# Designing a minibinder against ferredoxin:thioredoxin reductase

A surface that mixes oily and charged side chains poses a chemical problem: a binder must cover the hydrophobic parts without stranding charges away from water or a partner. This site on ferredoxin:thioredoxin reductase presented aromatic rings, cysteines, acids and bases across helices and loops.

Target sequence: MNGIEEARRFVERVARRRGWAINPDERFVSFLVEGLARQRDRHGYYLCPCRESWEDREKDRDVVCPCVYAEADIAEYGQCFCGLFFSREAAREGREARSIPERRPPERCP

Starting binder, 91 residues: DEERRRRARRIARRMIERLREELEDLPDDVEAAKEALYRFVEEILEEFPDALTEHELHQITAMKKFLKMFNSPRNARFFLRRLLAIFDDDQ

This is the structural model for those sequences.
């Protein structure tokens, strides 16, 4: 089983468990899923494909997908920071992923 | 056909190395860095579409949209690394 396929199944499981939709833009999702697969290959876990790594699992813990910020971002903006997960409403409305403010405190960023 | 692809990829690799040097010298201005990356992506799509695999074209198209989403200087290194990796034939 290739790592990209495993990453996609992981994303599907997360969305199902959390009650989120996956961004309907399949090309964009494929780009992010491949990013997750690379992060797992490099670090051994699905680190956020949109954030820089400390190269330290403990320091990166808050941005292991789904990051600890995703629920609040989806509630407030309809999407997570990377645009991978949407609220079901945002997905039904056909919203596109957009730039949202970084919720990660600056002191926790590399 | 294959010879054309090989020549085009050699040219693209030279452009990538030039871009790497240019980005090393860019100011700390996130918008300037994003503009340079966006222009580079547009140039590849316009001049070398036939040299790209379907996967590479898909990735570059998605990256073009992705570049428009971010206003964070922390992401510039990640985006550059991701862009450059698209052209790694052996990876």
């Amino acid at each position: 089983m290739n790592g990209i396929e495993e990453a996609r199944r992981f994303v599907e499981r997360v969305a199902r468990r959390r009650g989120w939709a996956i961004n309907p833009d399949e090309r964009f999702v494929s780009f992010l899923v491949e990013g997750l697969a690379r992060q797992r290959d490099r670090h051994g876990y699905y680190l956020c494909p949109c954030r820089e790594s400390w190269e330290d699992r403990e320091k990166d813990r808050d941005v292991v997908c789904p990051c600890v910020y995703a629920e609040a971002d989806i509630a407030e903006y309809g999407q997570c920071f990377c645009g991978l997960f949407f609220s079901r409403e945002a997905a039904r409305e056909g919203r596109e992923a957009r730039s949202i403010p970084e919720r990660r405190p600056p002191e926790r960023c590399p | 056909d294959e010879e054309r692809r090989r020549r085009a990829r050699r040219i693209a690799r030279r452009m990538i190395e030039r871009l790497r040097e240019e980005l090393e010298d860019l100011p700390d201005d996130v918008e300037a860095a994003k503009e340079a990356l966006y222009r580079f992506v547009e140039e590849i799509l316009e001049e070398f579409p036939d040299a790209l695999t379907e996967h590479e074209l898909h990735q570059i198209t998605a990256m073009k949209k992705f570049l428009k989403m971010f206003n964070s200087p922390r992401n510039a290194r990640f985006f550059l690394r991701r862009l450059l990796a698209i052209f790694d034939d052996d990876q």

All structures and binding effects described here were computed by a model, and none was measured experimentally. Each step mutated the working design, the best binder so far, and was compared with it. Mutations came in groups, so outcomes belonged to the whole group.

## The two contact helices and their connecting loop

Step 1 put arginine in place of Phe66, histidine in place of Phe70 and leucine in place of Arg74. Predicted affinity decreased sharply, and the variant was discarded. In the starting binder, Phe66 on helix 3 lay against the target's Phe28, Phe31, Leu32 and Cys50, loop residue Phe70 against its Cys50 and Phe81, and Arg74 on helix 4 against its Cys109. The variant could not be placed reliably, perhaps because a charge had entered a hydrophobic patch.

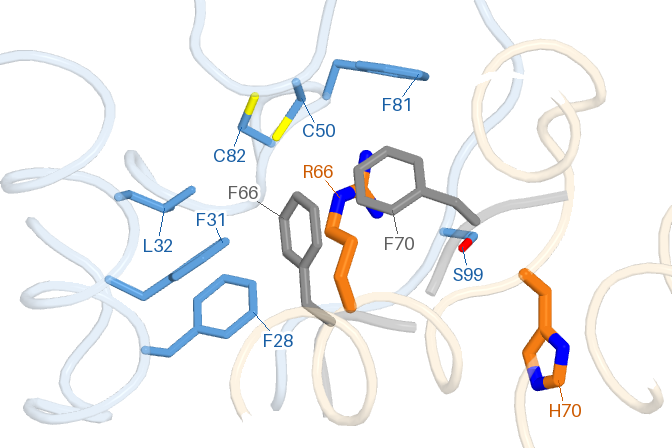
Arginine in place of Phe66 and histidine in place of Phe70 near target Phe28, Phe31, Cys50 and Phe81, with old side chains gray, new ones orange and target residues blue. Only one of the repeated predictions is pictured each time, with dashes for its possible hydrogen bonds; a bond that most other predictions lack is treated as absent in the text.

Step 2 introduced aspartate in place of His58 and valine in place of Phe78. The modelled interface improved, and this became the working design. On helix 3, Asp58 formed a salt bridge with target Arg27, whose backbone the histidine had hydrogen-bonded. On helix 4, the smaller Val78 met target Cys50 and Arg51 instead of Pro49 and Cys50. The new charge pair may have helped offset the packing that binder Phe70 lost.

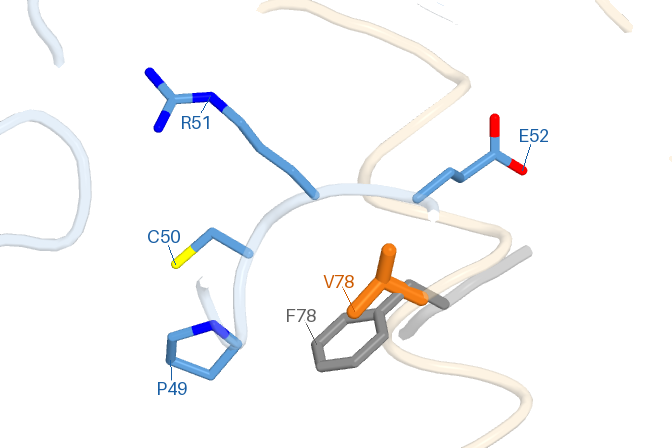
Valine in place of Phe78, with target Pro49, Cys50, Arg51 and Glu52.

## The target's hydrophobic patch and its rim

With isoleucine in place of Phe66 and phenylalanine in place of Arg81, step 3 was predicted to be tolerated but brought no gain, so it was not kept. Ile66 retained the target's Phe28, Phe31 and Leu32, while binder Phe70 and Phe79 took up contact with target Cys50. Removing Arg81 ended a like-charge encounter with target Arg42, but its replacement found no lasting partner.

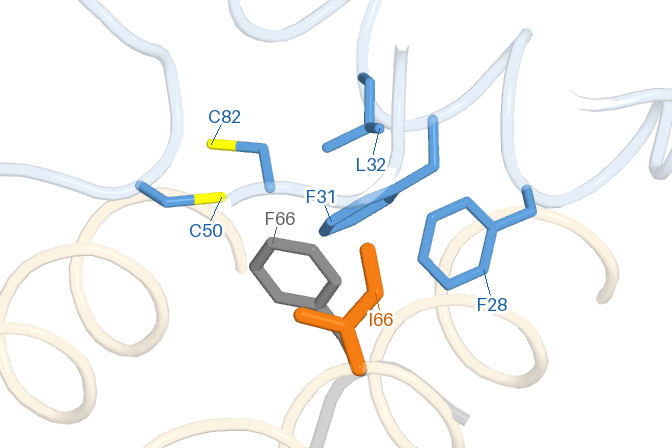
Isoleucine in place of Phe66, with target Phe28, Phe31, Leu32 and Cys50.

Step 4 combined phenylalanine in place of Gln59, valine in place of Lys65 and lysine in place of Arg82. The set was predicted to be severely damaging and was dropped. All three original residues had touched target Phe28 or Phe31. Lys65 had also formed a salt bridge with target Asp25, and Arg82 a hydrogen bond to the backbone of target Phe31. No dependable complex emerged to show which change mattered.

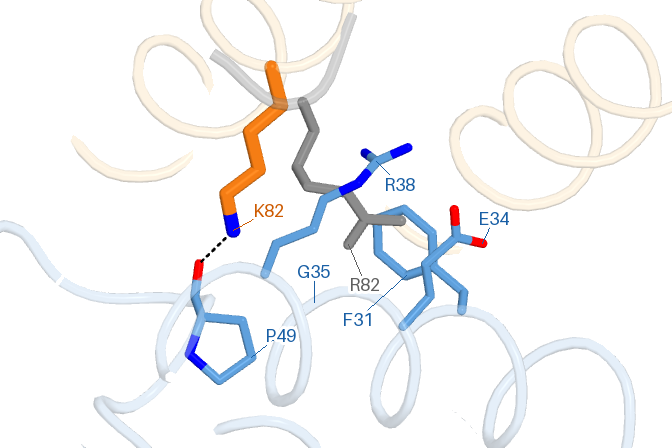
Lysine in place of Arg82, with target Phe31, Glu34, Arg38 and Pro49.

Step 5 brought tyrosine in place of Lys65, methionine in place of Phe66 and serine in place of Asn75. The modelled interface deteriorated, leaving the working design unchanged. Tyr65 gave up the target's Asp25 and Phe28 and only grazed its Arg27. Met66 no longer reached target Cys50, and the shorter Ser75 lost the hydrogen bond to that residue's backbone. These losses probably added up.

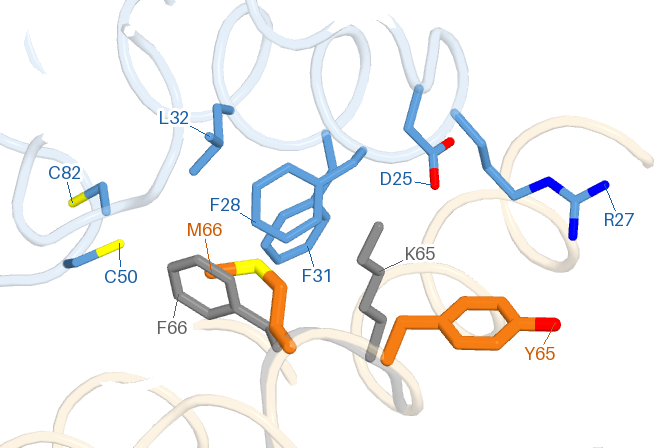
Methionine in place of Phe66 and tyrosine in place of Lys65, with target Asp25, Arg27, Phe28, Phe31 and Cys50.

In step 6, leucine in place of Lys65 and histidine in place of Arg82 left predicted affinity about level, and neither was adopted. Leu65 still covered target Phe28 but could form no salt bridge. His82 hydrogen-bonded to target Arg38, where arginine had brought a like charge, and to the backbone of target Pro49. Gains and losses may have cancelled.

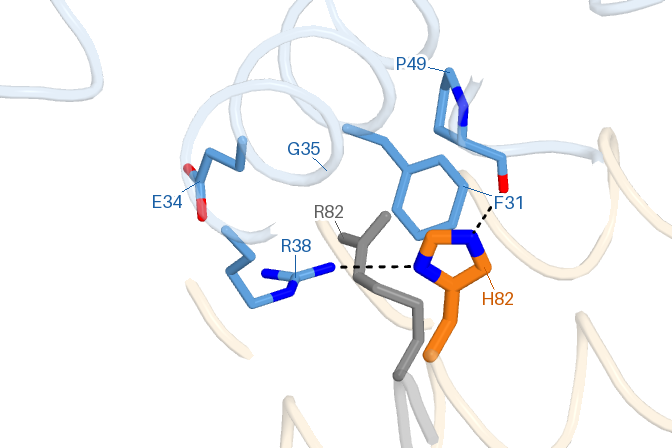
Histidine in place of Arg82, with target Phe31, Arg38 and Pro49.

Step 7 tried glutamate in place of Phe66 and serine in place of Asn71. Predicted affinity decreased, and the pair was set aside. Of the phenylalanine's target partners, Glu66 kept only Phe31, suggesting that a carboxylate suited this oily surface poorly. In the binder's loop, Ser71 held the hydrogen bond to the backbone of target Ile100 but lost the one to target Ser99.

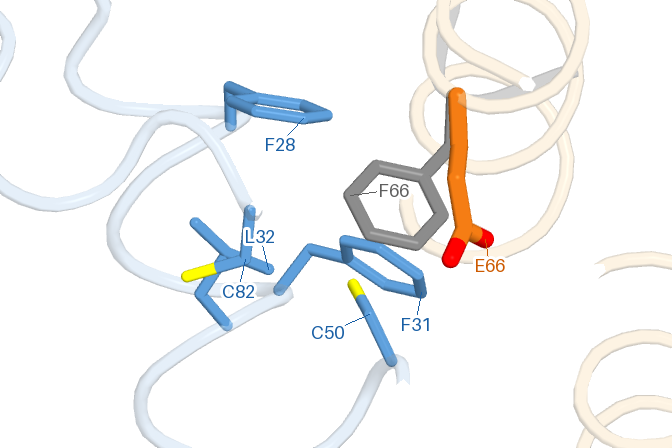
Glutamate in place of Phe66, with target Phe28, Phe31, Leu32 and Cys50.

Step 8 used tryptophan in place of Ala62, methionine in place of Asn71 and glutamate in place of Val78. The modelled interface deteriorated badly, and nothing was retained. The binder had no reliable placement, so any explanation was conjecture. Tryptophan may have crowded target Arg27 and Phe31, which Ala62 had touched. Methionine lacked the polar amide of Asn71, and Glu78 put a charge where valine had covered target Cys50.

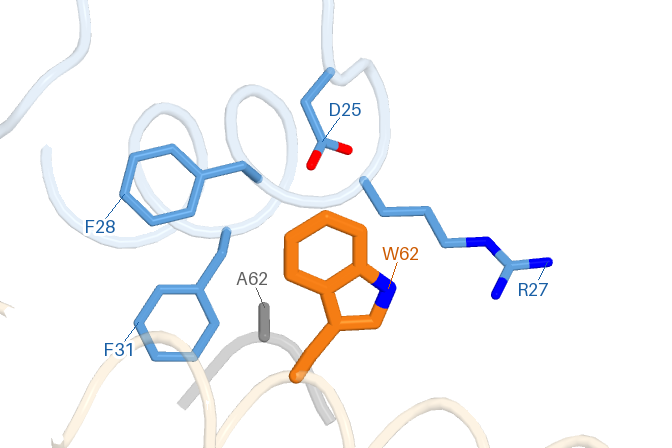
Tryptophan in place of Ala62, with target Arg27, Phe28 and Phe31.

## Helix 4 and the target's Glu52 and Arg38

Lysine in place of Arg77 and tryptophan in place of Arg82, in step 9, were predicted to be tolerated, without displacing the working design. Lys77 preserved the salt bridge to target Glu52. Trp82 exchanged the target's Phe31 for its Gly35, Arg38 and Pro49, so there appeared to be room for a large ring.

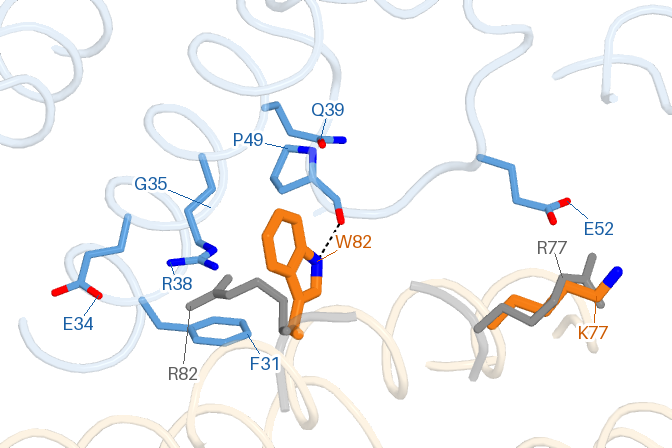
Tryptophan in place of Arg82 and lysine in place of Arg77, with target Gly35, Arg38, Pro49 and Glu52.

## Helix 3 and the adjoining loop

Step 10 set glutamine in place of Ala62 and leucine in place of Met69. The pair was predicted to be advantageous and was carried forward. Gln62 kept the alanine's contacts with target Arg27 and Phe31, and added packing and a backbone hydrogen bond at target Phe28. Leu69 occupied the methionine's niche among target Phe28, Cys82, Ala97 and Arg98, and its backbone hydrogen-bonded to target Ser99. Either could have contributed.

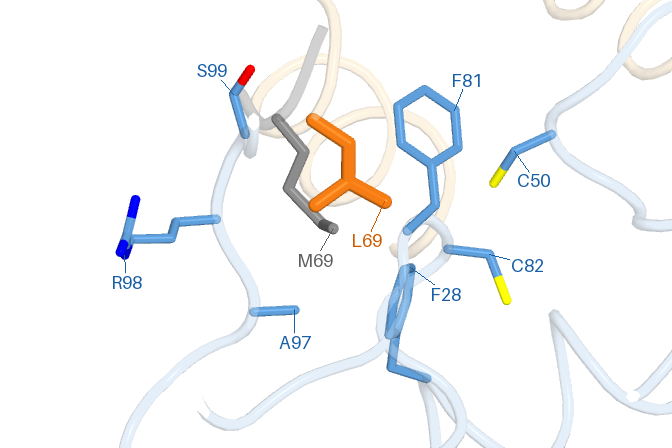
Leucine in place of Met69, with target Phe28, Cys82, Ala97, Arg98 and Ser99.

Step 11 had lysine in place of Gln59, valine in place of Gln62 and tyrosine in place of Ala85. Predicted affinity decreased steeply, and the variant was rejected. Val62 preserved the packing but lost the hydrogen bond to target Phe28, and binder His55 lost its bond to target Glu34. Lys59 merely brushed target Phe31, while Tyr85 lay against target Arg38 as alanine had. These modest shifts did not fully explain so large a decline.

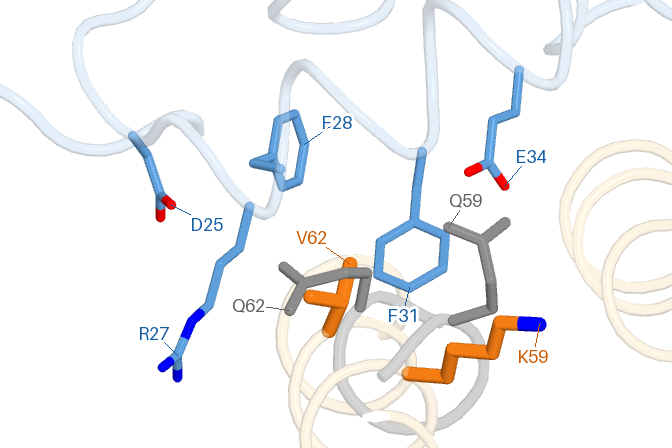
Valine in place of Gln62 and lysine in place of Gln59, with target Arg27, Phe28, Phe31 and Glu34.

For step 12, with glutamate in place of Asp58 and serine in place of Asn71, predicted affinity increased, and both joined the working design. The salt bridge to target Arg27 and the hydrogen bond to the backbone of target Ile100 persisted, while binder Gln59 gained a hydrogen bond to target Glu34. The longer acid may have let helix 3 settle better. Ser71 had also appeared in step 7, so that decline more likely came from Glu66.

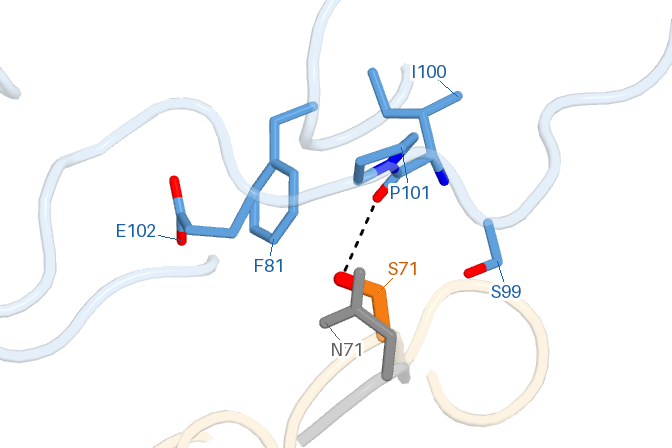
Serine in place of Asn71, with target Ser99, Ile100 and Glu102.

## Around the target's Phe31 and Cys50, and the charged margins

Step 13 placed arginine in place of Met63, isoleucine in place of Val78 and phenylalanine in place of Arg82. This was predicted to be highly damaging and went no further. The model found no trustworthy arrangement. Arg63 brought a charge where methionine had covered target Phe31, a plausible cause, though the extra bulk of Ile78 beside target Cys50, Arg51 and Glu52, or the ring of Phe82, could also have mattered.

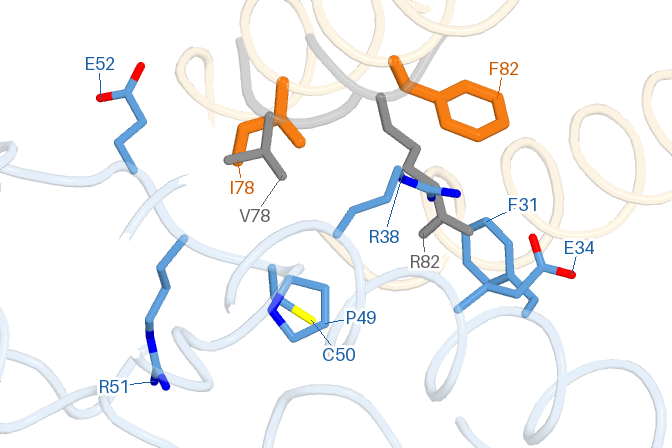
Isoleucine in place of Val78 and phenylalanine in place of Arg82, with target Phe31, Arg38, Cys50, Arg51 and Glu52.

With methionine in place of Glu58 and glutamine in place of Arg77 in step 14, the modelled interface deteriorated, and the working design stood. Both salt bridges vanished: Met58 simply rested on target Arg27, and Gln77 scarcely reached target Glu52. Charge pairing seemed to matter at one or both sites.

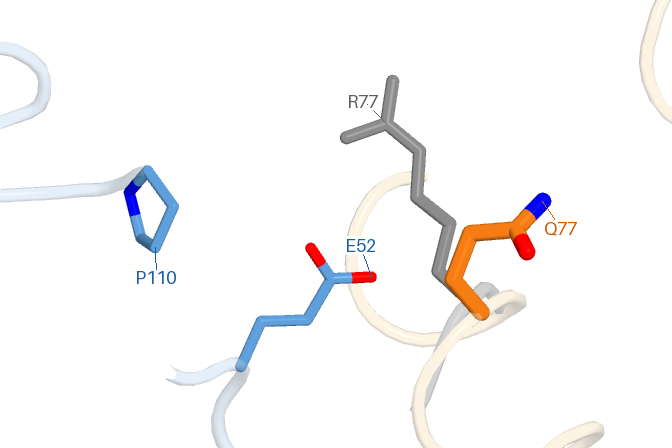
Glutamine in place of Arg77, with target Glu52 and Pro110.

Step 15 introduced methionine in place of Leu52, leucine in place of Met63 and methionine in place of Arg82. The modelled interface improved, and all three were kept. Binder position 52 stayed clear of the target, and Leu63 still covered target Phe31. Met82 spanned target Phe31 and Cys50 and removed the like charge near target Arg38. Binder Lys68 and Arg81 also gained hydrogen bonds to the target's backbone. Losing the repulsion was probably not the whole explanation, since the variants carrying His82 or Trp82 had shown no predicted gain.

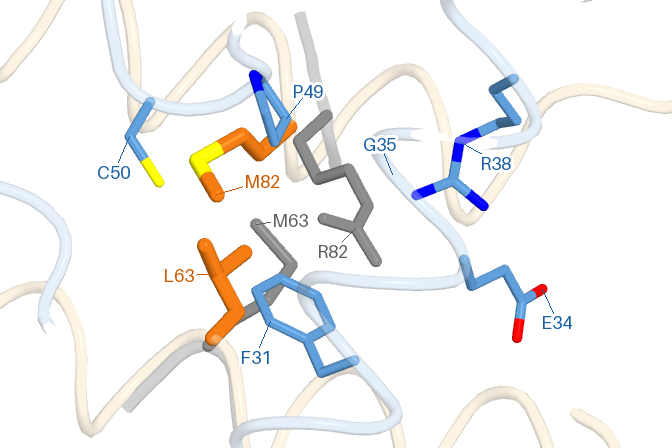
Methionine in place of Arg82 and leucine in place of Met63, with target Phe31, Arg38 and Cys50.

Step 16 tested leucine in place of Phe79 and aspartate in place of Ala85, both on helix 4. The pair was predicted to be damaging and was not adopted. Asp85 gained a salt bridge to target Arg42 and a hydrogen bond to target Arg38, but binder Lys68 lost its backbone bond to target Ser99. Neither residue at position 79 touched the target steadily, so the contacts left the decline largely unexplained.

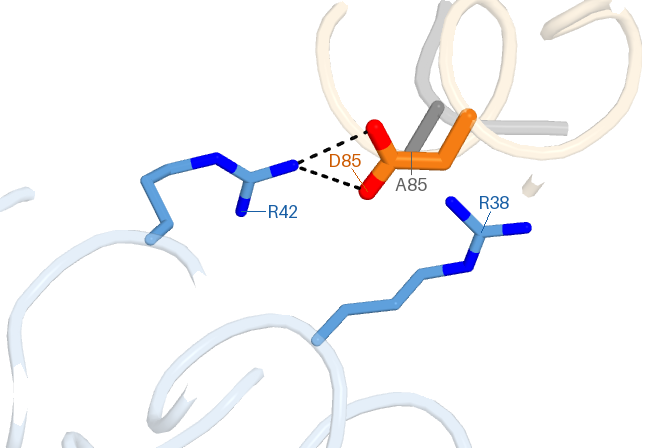
Aspartate in place of Ala85, with target Arg38 and Arg42.

## What the target favored

The best design came from step 15. It was predicted to be far better than the starting binder, with a confidently modelled interface.

Final sequence: DEERRRRARRIARRMIERLREELEDLPDDVEAAKEALYRFVEEILEEFPDAMTEHELEQITQLKKFLKLFSSPRNARVFLRMLLAIFDDDQ

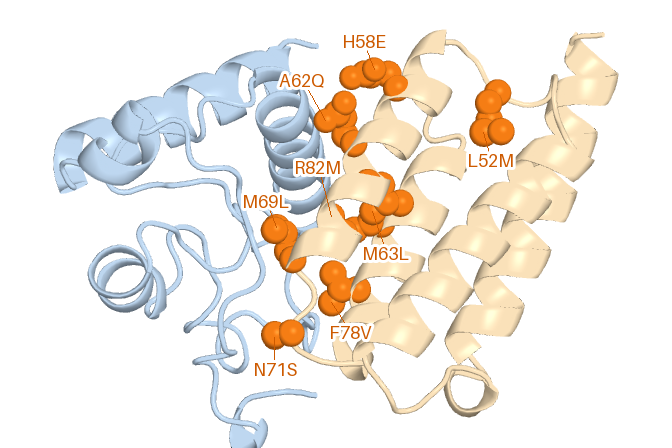
The whole final complex, with the target pale blue, the binder pale orange and side chains that differ from the start as orange spheres.

The predictions favored hydrophobic cover for the target's Phe28, Phe31 and Cys50, supplied by binder Leu63, Phe66, Leu69, the compact Val78 and the flexible Met82. Binder Gln62 combined packing there with a hydrogen bond to the target's backbone. Around this core, they favored an acid at binder position 58 facing target Arg27 and a base at 77 facing target Glu52. Binder Lys65 paired with target Asp25, though a variant with leucine there was tolerated. Binder His55, Lys68, Phe70 and Arg81 added hydrogen bonds.

The predictions argued against charges at binder positions 63, 66 and 78, against tryptophan or valine at 62, and against neutralizing 58 and 77 together. Variants that replaced binder Gln59 or Ala85 also fared poorly, even when a salt bridge was gained. Each of these cautions rested on grouped mutations, leaving the share of any single residue uncertain.